# Editing a nanobody against UPF0386 protein GCM10011316_33720

The target is UPF0386 protein GCM10011316_33720, from Stappiaceae.

Target sequence: MRKAAVNRLFARIRTVFPMDISKAEQRVLHLLAQGGRIRVEKDDRGQIERIETITRDGWYWSGCDLPLFKKLKRRRFISSRNSGPYLITPLGLRRVRSQLDNR

Starting nanobody, numbered sequentially along the chain: EVQLAESGGGLVEPGGSLRLSCAASGRSFSDYVMGWGRQAPGKQRELVATIDPDGYTAYVDSVKGRFTISRDNAKNTVYLQMNSLKPEDTAVYYCNAELSNPYGNSYESWGQGTQVTVSS

Structure prediction before any mutation:
């Protein structure tokens, strides 16, 4: 009798999956997915020193501090074009949809 | 099921300051998104500032940097510090409480309002 080859299907392929996003990240990404943006102010060396998170309707929201902003940028969930405001990326949009009821 | 009572309105000069208070009664104050709205004569009521249960704030552009919302959950009270007041800030100011579930029910309550007049 032949042994089943089904166990070869369990050969592990390590893939790098995006980590789950925190509640704080979810709130920011949700705001941006609704049409919000993050404006930045840079210092004399070009480093981002202050941010403003702005809703679609023009409200200034306090829920994104600089460490959180830098984390979202590092994870490529937000980006800027032509020195414009930071917007949600396609990657960020997919992550907020998989974590929220937008599915 | 929350009841709201505003105070602290009055007549003030341009560039002056006022501090509004809102006393809330009822259960679960700490779970509400609290806010301040205003209604000028002939205009629709508009929210201008909010503060959520975690203390995050939001402001419309016209009051950003001049108005500060805060809350004291131990006292069931929300405040609006209004600085650098302008004549266009003249309105009846209303406290707002909102508790919403993205999957179900929402609840919103407004107070009776307090008049703020900014005039020479």
């Amino acid at each position: 009798m032949r042994k089943a080859a089904v166990n070869r299907l369990f050969a592990r392929i390590r893939t790098v999956f995006p980590m789950d996003i925190s509640k704080a990240e979810q709130r920011v990404l949700h705001l941006l997915a609704q049409g919000g943006r993050i404006r930045v102010e840079k210092d004399d060396r070009g480093q981002i020193e202050r941010i403003e998170t702005i809703t679609r309707d023009g409200w200034y929201w306090s829920g994104c501090d600089l460490p959180l902003f830098k984390k979202l940028k590092r994870r490529r969930f937000i980006s800027s074009r032509n020195s414009g405001p930071y917007l949600i990326t396609p990657l960020g949009l997919r992550r907020v949809r998989s974590q929220l009821d937008n599915r | 099921e929350v009841q709201l009572a505003e105070s602290g309105g009055g007549l003030v000069e341009p560039g002056g300051s006022l501090r509004l208070s809102c006393a809330a009664s009822g259960r679960s104050f700490s779970d509400y998104v609290m806010g301040w709205g205003r209604q000028a004569p002939g205009k629709q009521r508009e929210l201008v500032a909010t503060i959520d249960p975690d203390g995050y704030t939001a402001y419309v552009d016209s009051v950003k940097g001049r108005f500060t919302i805060s809350r004291d959950n131990a006292k069931n009270t929300v405040y609006l510090q209004m600085n650098s007041l302008k004549p266009e800030d003249t309105a009846v100011y209303y406290c707002n409480a909102e508790l919403s579930n993205p999957y179900g029910n929402s609840y919103e309550s407004w107070g009776q309002g307090t008049q703020v007049t900014v005039s020479s």

All structures and outcomes here are computed rather than measured, so real binding may differ.

## Thr50→Tyr + Thr57→Met

Both edits fall in the binder's CDR2. Thr50 rests against target Trp59, while Thr57 hydrogen-bonds to target Ser62 through backbone and side chain.

If these edits are made, the binder is predicted to bind far worse, so the starting design remains the parent sequence. No reliable binding pose emerges. The larger side chains may crowd the interface, though their effects cannot be separated.

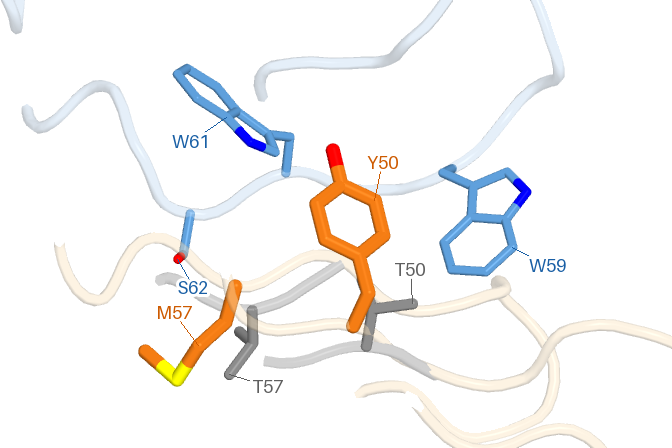
Thr50→Tyr + Thr57→Met near target Trp59, Trp61 and Ser62, with old side chains gray, new ones orange and target residues blue. The close-ups each come from a single predicted structure, whose polar contacts are dashed; the text goes by what most predictions agree on, which may be fewer bonds.

## Asp54→Glu + Ser100→Pro

In CDR2, Asp54 forms a salt bridge with target Arg27. In CDR3, Ser100 has no consistent partner.

Against the target, this mutant is predicted to perform better than the parent sequence, and both edits carry forward. Glu54 keeps the salt bridge, Pro100 grazes target Ala11, and binder Trp110 now meets target Met1. Proline may help by stiffening CDR3, but neither edit is tested alone here.

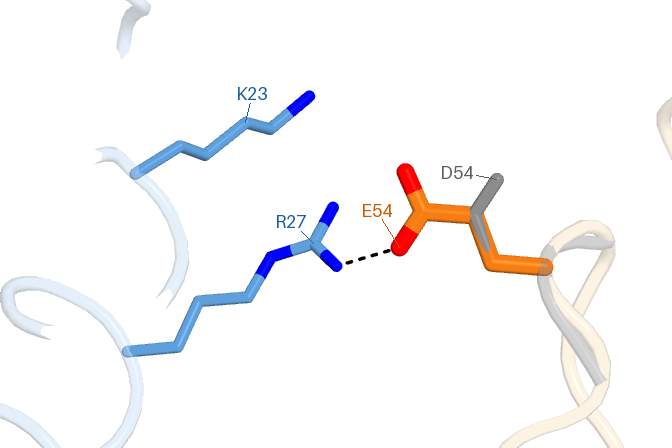
Asp54→Glu beside target Lys23 and Arg27, with the old binder overlaid on the new pose.

## Asp52→Asn + Thr57→Ser + Glu98→Gln

CDR2's Asp52 lightly contacts target Asn7 and Arg27, and Thr57 bonds to target Ser62. CDR3's Glu98 lies against target Arg8 in a salt bridge.

The resulting mutant is expected to associate far less readily than the parent sequence and is dropped. Its placement is uncertain. Neutralizing acids near target arginines plausibly removes attraction, although losing Thr57's methyl group could also matter.

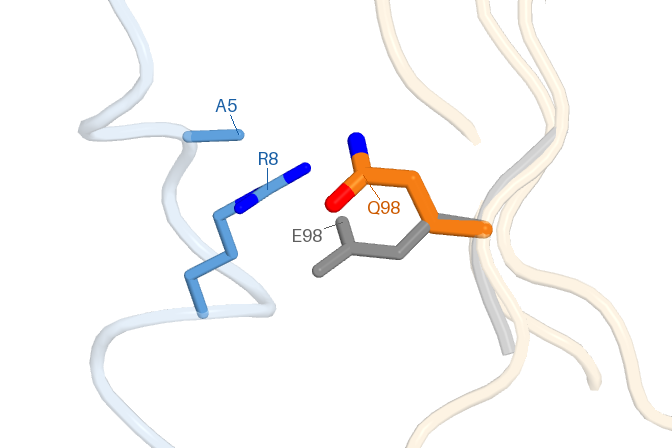
Glu98→Gln near target Ala5 and Arg8, with the mutant overlaid on the earlier pose.

## Thr57→Pro + Ala58→Asp + Ser106→Thr

Thr57 bonds to target Ser62, and its CDR2 neighbor Ala58 nestles against target Trp59 and Trp61. CDR3's Ser106 brushes target Arg8.

With these edits, predicted binding is far worse, and the parent sequence stays. There is no dependable pose to inspect, but chemistry suggests suspects: proline lacks the amide hydrogen used in backbone pairing, and aspartate brings charge to an aromatic surface.

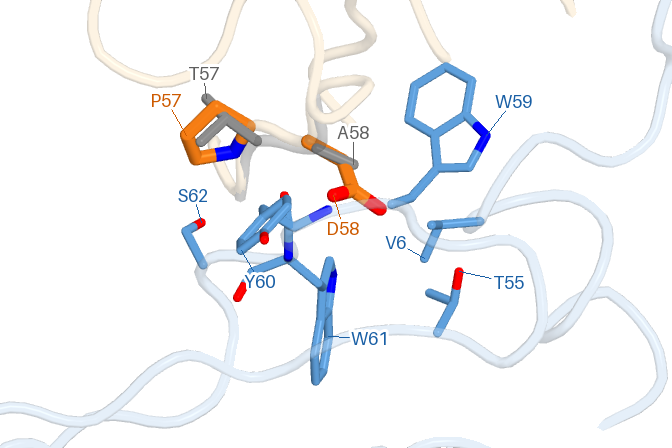
Thr57→Pro + Ala58→Asp overlaid on the earlier pose, near target Trp59, Trp61 and Ser62.

## Ala58→Asp + Tyr103→Arg

Ala58 contacts target Trp59 and Trp61, whereas CDR3's Tyr103 makes no lasting contact.

This mutant's computed performance falls far below that of the parent sequence, and it is discarded. It again finds no convincing pose. Asp58 is the likelier cause, since burying a carboxylate against tryptophans strips away its water without supplying a countercharge.

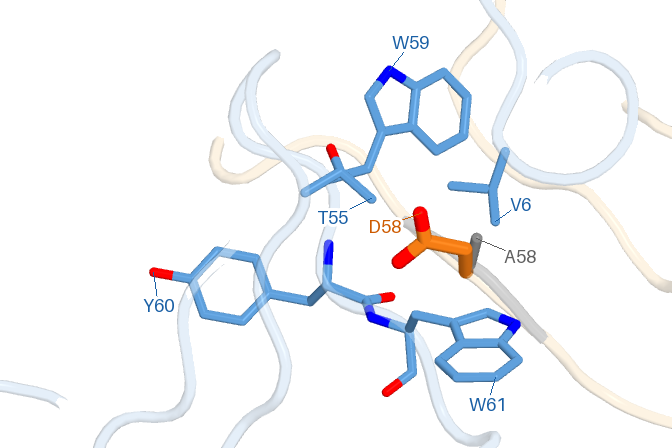
Ala58→Asp overlaid on the earlier pose, near target Thr55, Trp59 and Trp61.

## Thr50→Gly

This edit removes the CDR2 side chain that leans on target Trp59.

The glycine mutant is modelled to associate far less readily than the parent sequence and is not kept. Gly50 scarcely reaches the tryptophan, and the pose shifts. Binder Asp52 gains a salt bridge to target Arg27, but binder Val33 leaves target Asn7 and binder Glu98 loses its bridge to target Arg8. Threonine's modest bulk probably helps seat the whole nanobody.

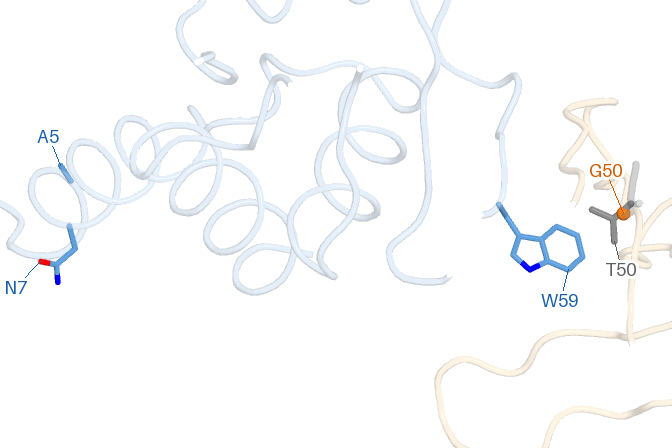
Thr50→Gly with target Ala5, Asn7 and Trp59.

## Tyr56→Glu + Thr57→Ala

In CDR2, Tyr56 covers target Gly63, next to Thr57's hydrogen bonds with target Ser62.

If both are replaced, the binder is expected to bind far worse, so neither edit stays. Glu56 contacts target Trp61 and Gly63 and bonds to target Ser62, while Ala57 retains only the backbone bonds. Binder Asp52 and Glu54 gain contacts with target Arg27, but binder Glu98 loses its salt bridge. The new contacts apparently cannot repay the loss of that bridge, the aromatic ring or the threonine side chain.

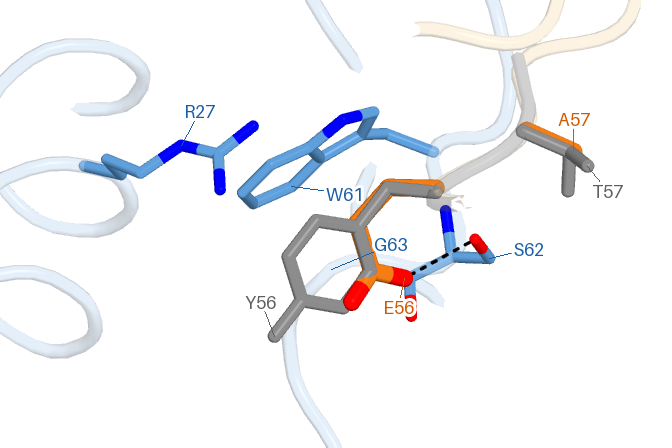
Tyr56→Glu + Thr57→Ala with target Arg27, Trp61, Ser62 and Gly63.

## Tyr59→Ile + Pro100→Val

CDR2's Tyr59 pairs backbone to backbone with target Tyr60, and CDR3's Pro100 just reaches target Ala11.

Against the target, the mutant is predicted to perform on par with the parent sequence, which is retained. Ile59 preserves the backbone bond, Val100 skims target Arg8 and Ala11, and binder Asp52 gains a salt bridge to target Arg27. Backbone pairing needs no aromatic ring, which may explain why isoleucine is tolerated.

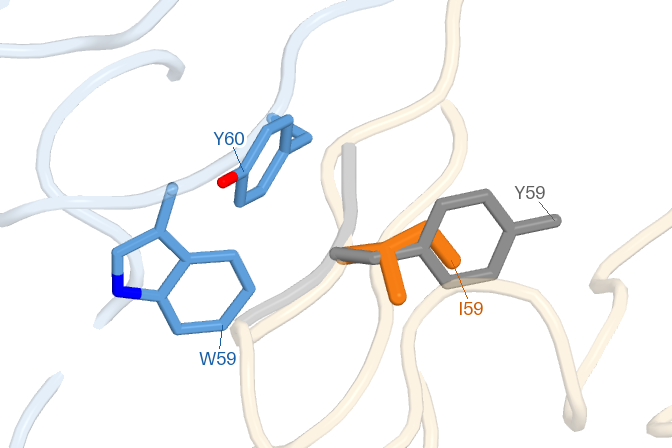
Tyr59→Ile beside target Trp59 and Tyr60.

## Asp52→Glu + Tyr56→His + Tyr103→Arg

Asp52 only grazes target Asn7 and Arg27, Tyr56 lies on target Gly63, and Tyr103 has no regular partner.

This mutant is expected to associate more readily and becomes the parent sequence. Glu52 forms a salt bridge with target Arg27 and a hydrogen bond with target Trp61. His56 keeps the glycine contact, and Arg103 remains unengaged. Binder Glu98 trades its bridge to target Arg8 for packing and hydrogen bonding with target Asn7. Glutamate's extra methylene plausibly gives position 52 useful reach, though the other edits may contribute.

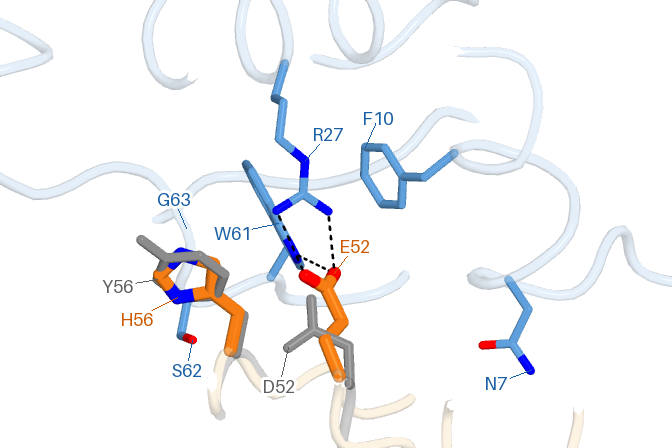
Asp52→Glu + Tyr56→His among target residues including Arg27, Trp61 and Gly63.

## Glu52→Arg + Tyr59→Gly

Glu52 links target Arg27 and Trp61, while Tyr59 bonds to the backbone of target Tyr60.

Making these edits is predicted to weaken binding greatly, and they are set aside. The binder cannot be placed with confidence. Arg52 probably repels the target arginine, and glycine may loosen a stretch of backbone that needs to stay aligned.

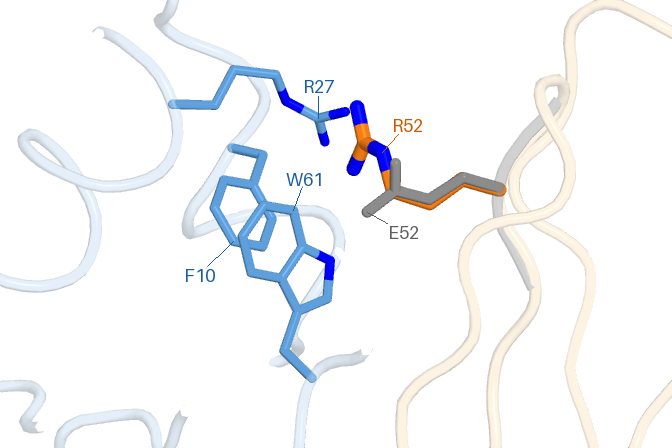
Glu52→Arg overlaid on the earlier pose, near target Phe10, Arg27 and Trp61.

## Thr57→Asn

Thr57 engages target Ser62 with both its backbone and its hydroxyl group.

The mutant's modelled performance is about level with the parent sequence, so threonine stays. The pose shifts, yet Asn57 reproduces the hydrogen bonds. Its small polar amide seems an adequate substitute for the hydroxyl.

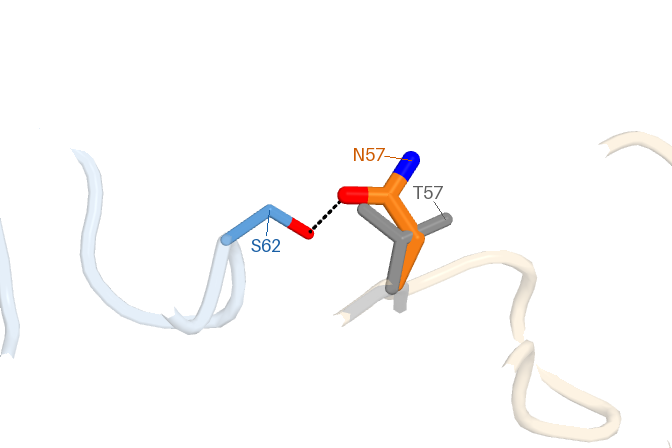
Thr57→Asn beside target Ser62.

## His56→Tyr + Ala58→Phe + Tyr59→Phe

Along CDR2, His56 touches target Gly63, Ala58 sits against target Trp59 and Trp61, and Tyr59 pairs with target Tyr60.

The mutant is predicted to associate far less readily than the parent sequence and goes no further. No trustworthy pose appears. Tyr56 was accommodated earlier and Phe59 removes only a hydroxyl, so suspicion falls on Phe58, a large ring where a methyl group used to fit.

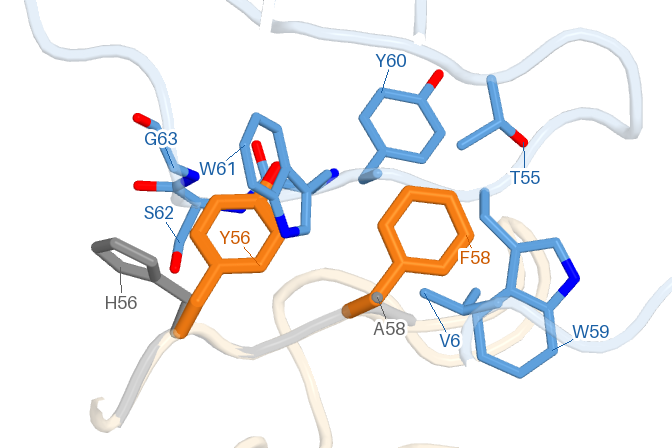
His56→Tyr + Ala58→Phe overlaid on the earlier pose, near target Trp59, Trp61 and Gly63.

## Thr57→His

Here an imidazole ring replaces the threonine side chain that hydrogen-bonds to target Ser62.

If this edit is made, the binder is expected to bind about equally well, leaving the parent sequence unchanged. His57 keeps the backbone bonds and presses against the serine without the side-chain bond. That bond therefore looks dispensable, at least when packing replaces it.

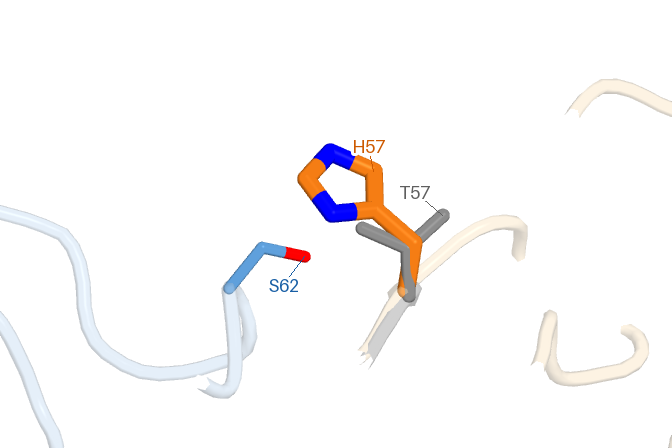
Thr57→His beside target Ser62.

## Tyr59→His

Tyr59 holds target Tyr60 through a backbone hydrogen bond.

Against the target, this mutant is predicted to outperform the parent sequence, and His59 carries forward. It preserves the bond and adds packing against target Tyr60, suggesting that the smaller ring fits more snugly. The gain belongs to this edit alone, and comes even though binder Lys64 now sits near the similarly charged target Arg39.

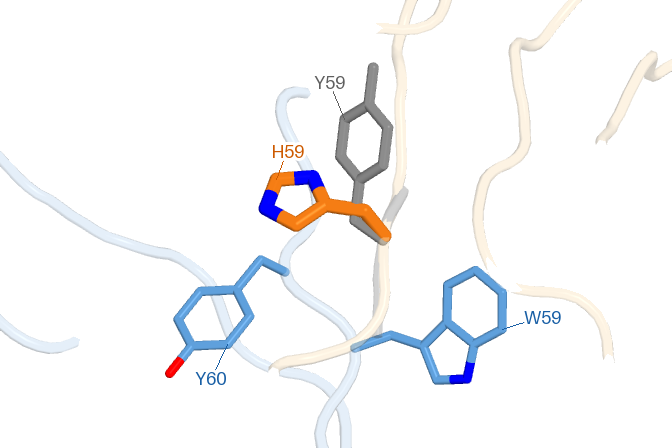
Tyr59→His beside target Trp59 and Tyr60.

## Glu52→Asp + His59→Tyr

Glu52 reaches target Arg27 and Trp61, and His59 both bonds to and rests against target Tyr60.

This double reversion is computed to associate less readily than the parent sequence and is dropped. Asp52 keeps the salt bridge but misses the tryptophan, Tyr59 loses the packing, and binder framework residue Asp61 loses its hydrogen bond to target Tyr60. Giving up histidine probably explains at least part of the decline, and the shorter acid may add to it.

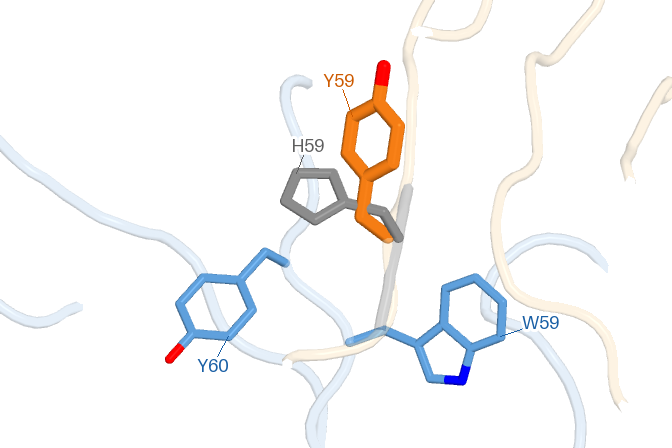
His59→Tyr near target Trp59 and Tyr60, with the old binder overlaid on the new pose.

## Ala58→Met + His59→Tyr

Ala58 tucks against target Trp59 and Trp61, while His59 lies along target Tyr60.

With both edits, the binder is predicted to bind worse, and neither is kept. Met58 touches the tryptophans and also target Thr55, but binder Thr50 comes away from target Trp59, and Tyr59 keeps only its backbone bond. Flexible methionine may fit at its neighbor's expense, although losing His59 could account for the decline by itself.

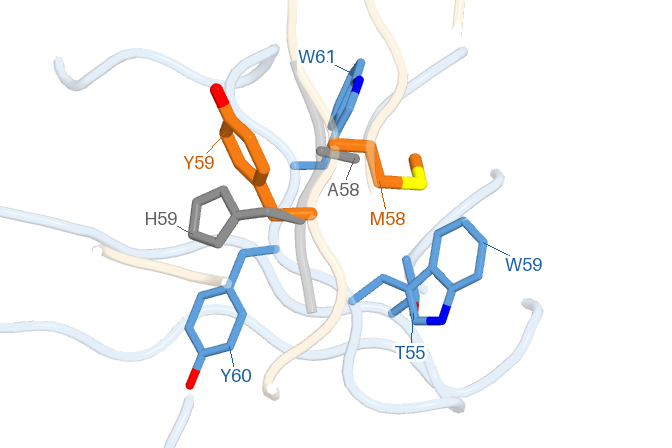
Ala58→Met + His59→Tyr with target Thr55, Trp59, Tyr60 and Trp61.

## Glu52→Asp + Glu54→Asn + His59→Gln

Glu52 bonds to target Arg27 and Trp61, Glu54 by now only brushes that arginine, and His59 contacts target Tyr60.

The mutant is expected to perform far worse than the parent sequence, which stands. Asp52 has no stable contact, Asn54 remains marginal, and Gln59 retains just the backbone bond. Binder Asp61 also loses its bond to target Tyr60. Weakened charge pairing and lost ring packing probably compound each other.

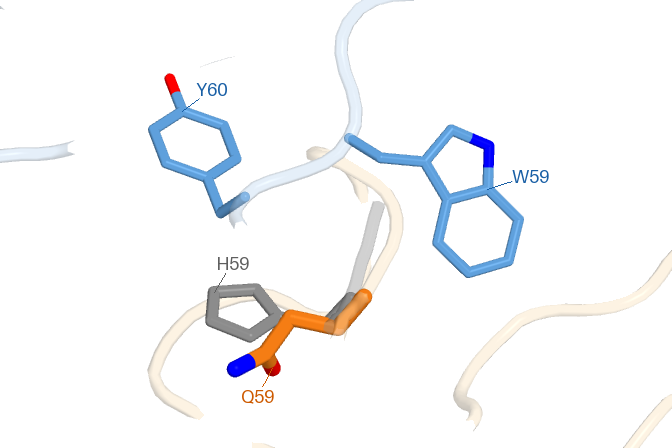
His59→Gln beside target Trp59 and Tyr60.

## Ala58→Pro

Ala58 faces target Trp59 and Trp61, between binder residues that pair with the target's backbone.

The proline mutant is modelled to associate far less readily than the parent sequence and is rejected. It adopts a different pose, with Pro58 against target Arg27. Proline's constrained ring likely disrupts the extended shape that aligns CDR2 with the target strand.

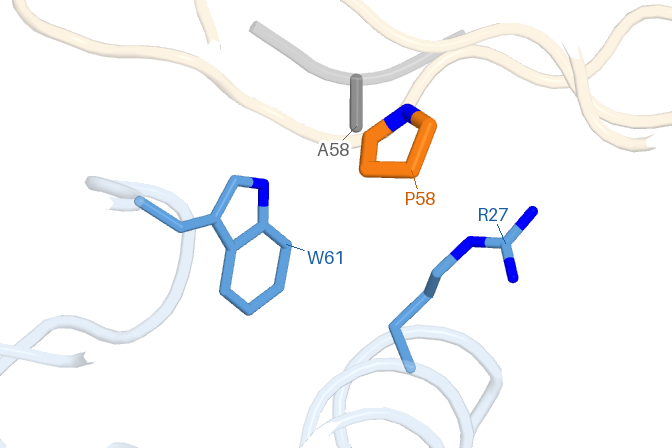
Ala58→Pro near target Arg27 and Trp61, with the old binder overlaid on the new pose.

## Glu54→Asp

Glu54 makes only glancing contact with target Arg27.

If it is shortened to aspartate, predicted binding is about the same, so glutamate stays. Asp54 forms a salt bridge with the arginine, while binder Thr57 loses its side-chain bond to target Ser62. These changes may offset each other, and either acid appears acceptable.

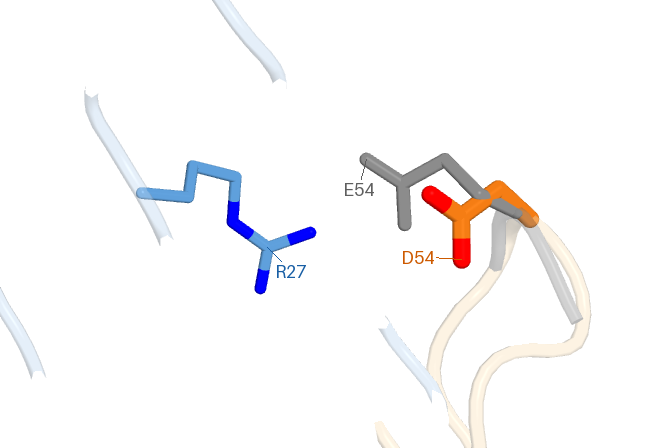
Glu54→Asp beside target Arg27.

## What this target wants from a binder

The best design carries Asp52→Glu + Asp54→Glu + Tyr56→His + Tyr59→His + Ser100→Pro + Tyr103→Arg. It is predicted to bind far better than the starting nanobody, with a confidently modelled interface.

Final sequence: EVQLAESGGGLVEPGGSLRLSCAASGRSFSDYVMGWGRQAPGKQRELVATIEPEGHTAHVDSVKGRFTISRDNAKNTVYLQMNSLKPEDTAVYYCNAELPNPRGNSYESWGQGTQVTVSS

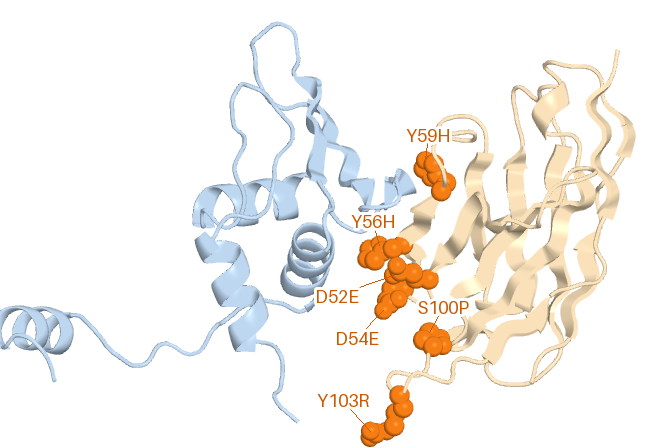
The final complex, with the target pale blue, the binder pale orange and side chains that differ from the start as orange spheres.

The predictions favor a CDR2 that runs alongside the target's aromatic strand, with binder positions 57 and 59 pairing with the backbone of target Ser62 and Tyr60. Position 57 accepts threonine, asparagine or histidine. At 59, histidine is preferred, apparently for its added packing. Binder His56 covers target Trp61 and Gly63, though its own benefit is never isolated.

Around target Trp59, the predictions favor compact side chains, threonine at binder position 50 and alanine at 58, supported by framework Leu47 and Val60. The binder's framework also holds target Tyr60 through Asp61 and Lys64, and that lysine forms a salt bridge with the target's own Glu52. Near target Arg27, acids are favored: glutamate at binder position 52, long enough to reach target Trp61 too, and either acid at 54.

The predictions argue most directly against glycine at binder position 50 and proline at 58. Combined edits also caution against a large ring at 50 or 58, a buried charge at 58, proline or glycine at the backbone-pairing positions, and neutralizing or reversing the charges that face target Arg27.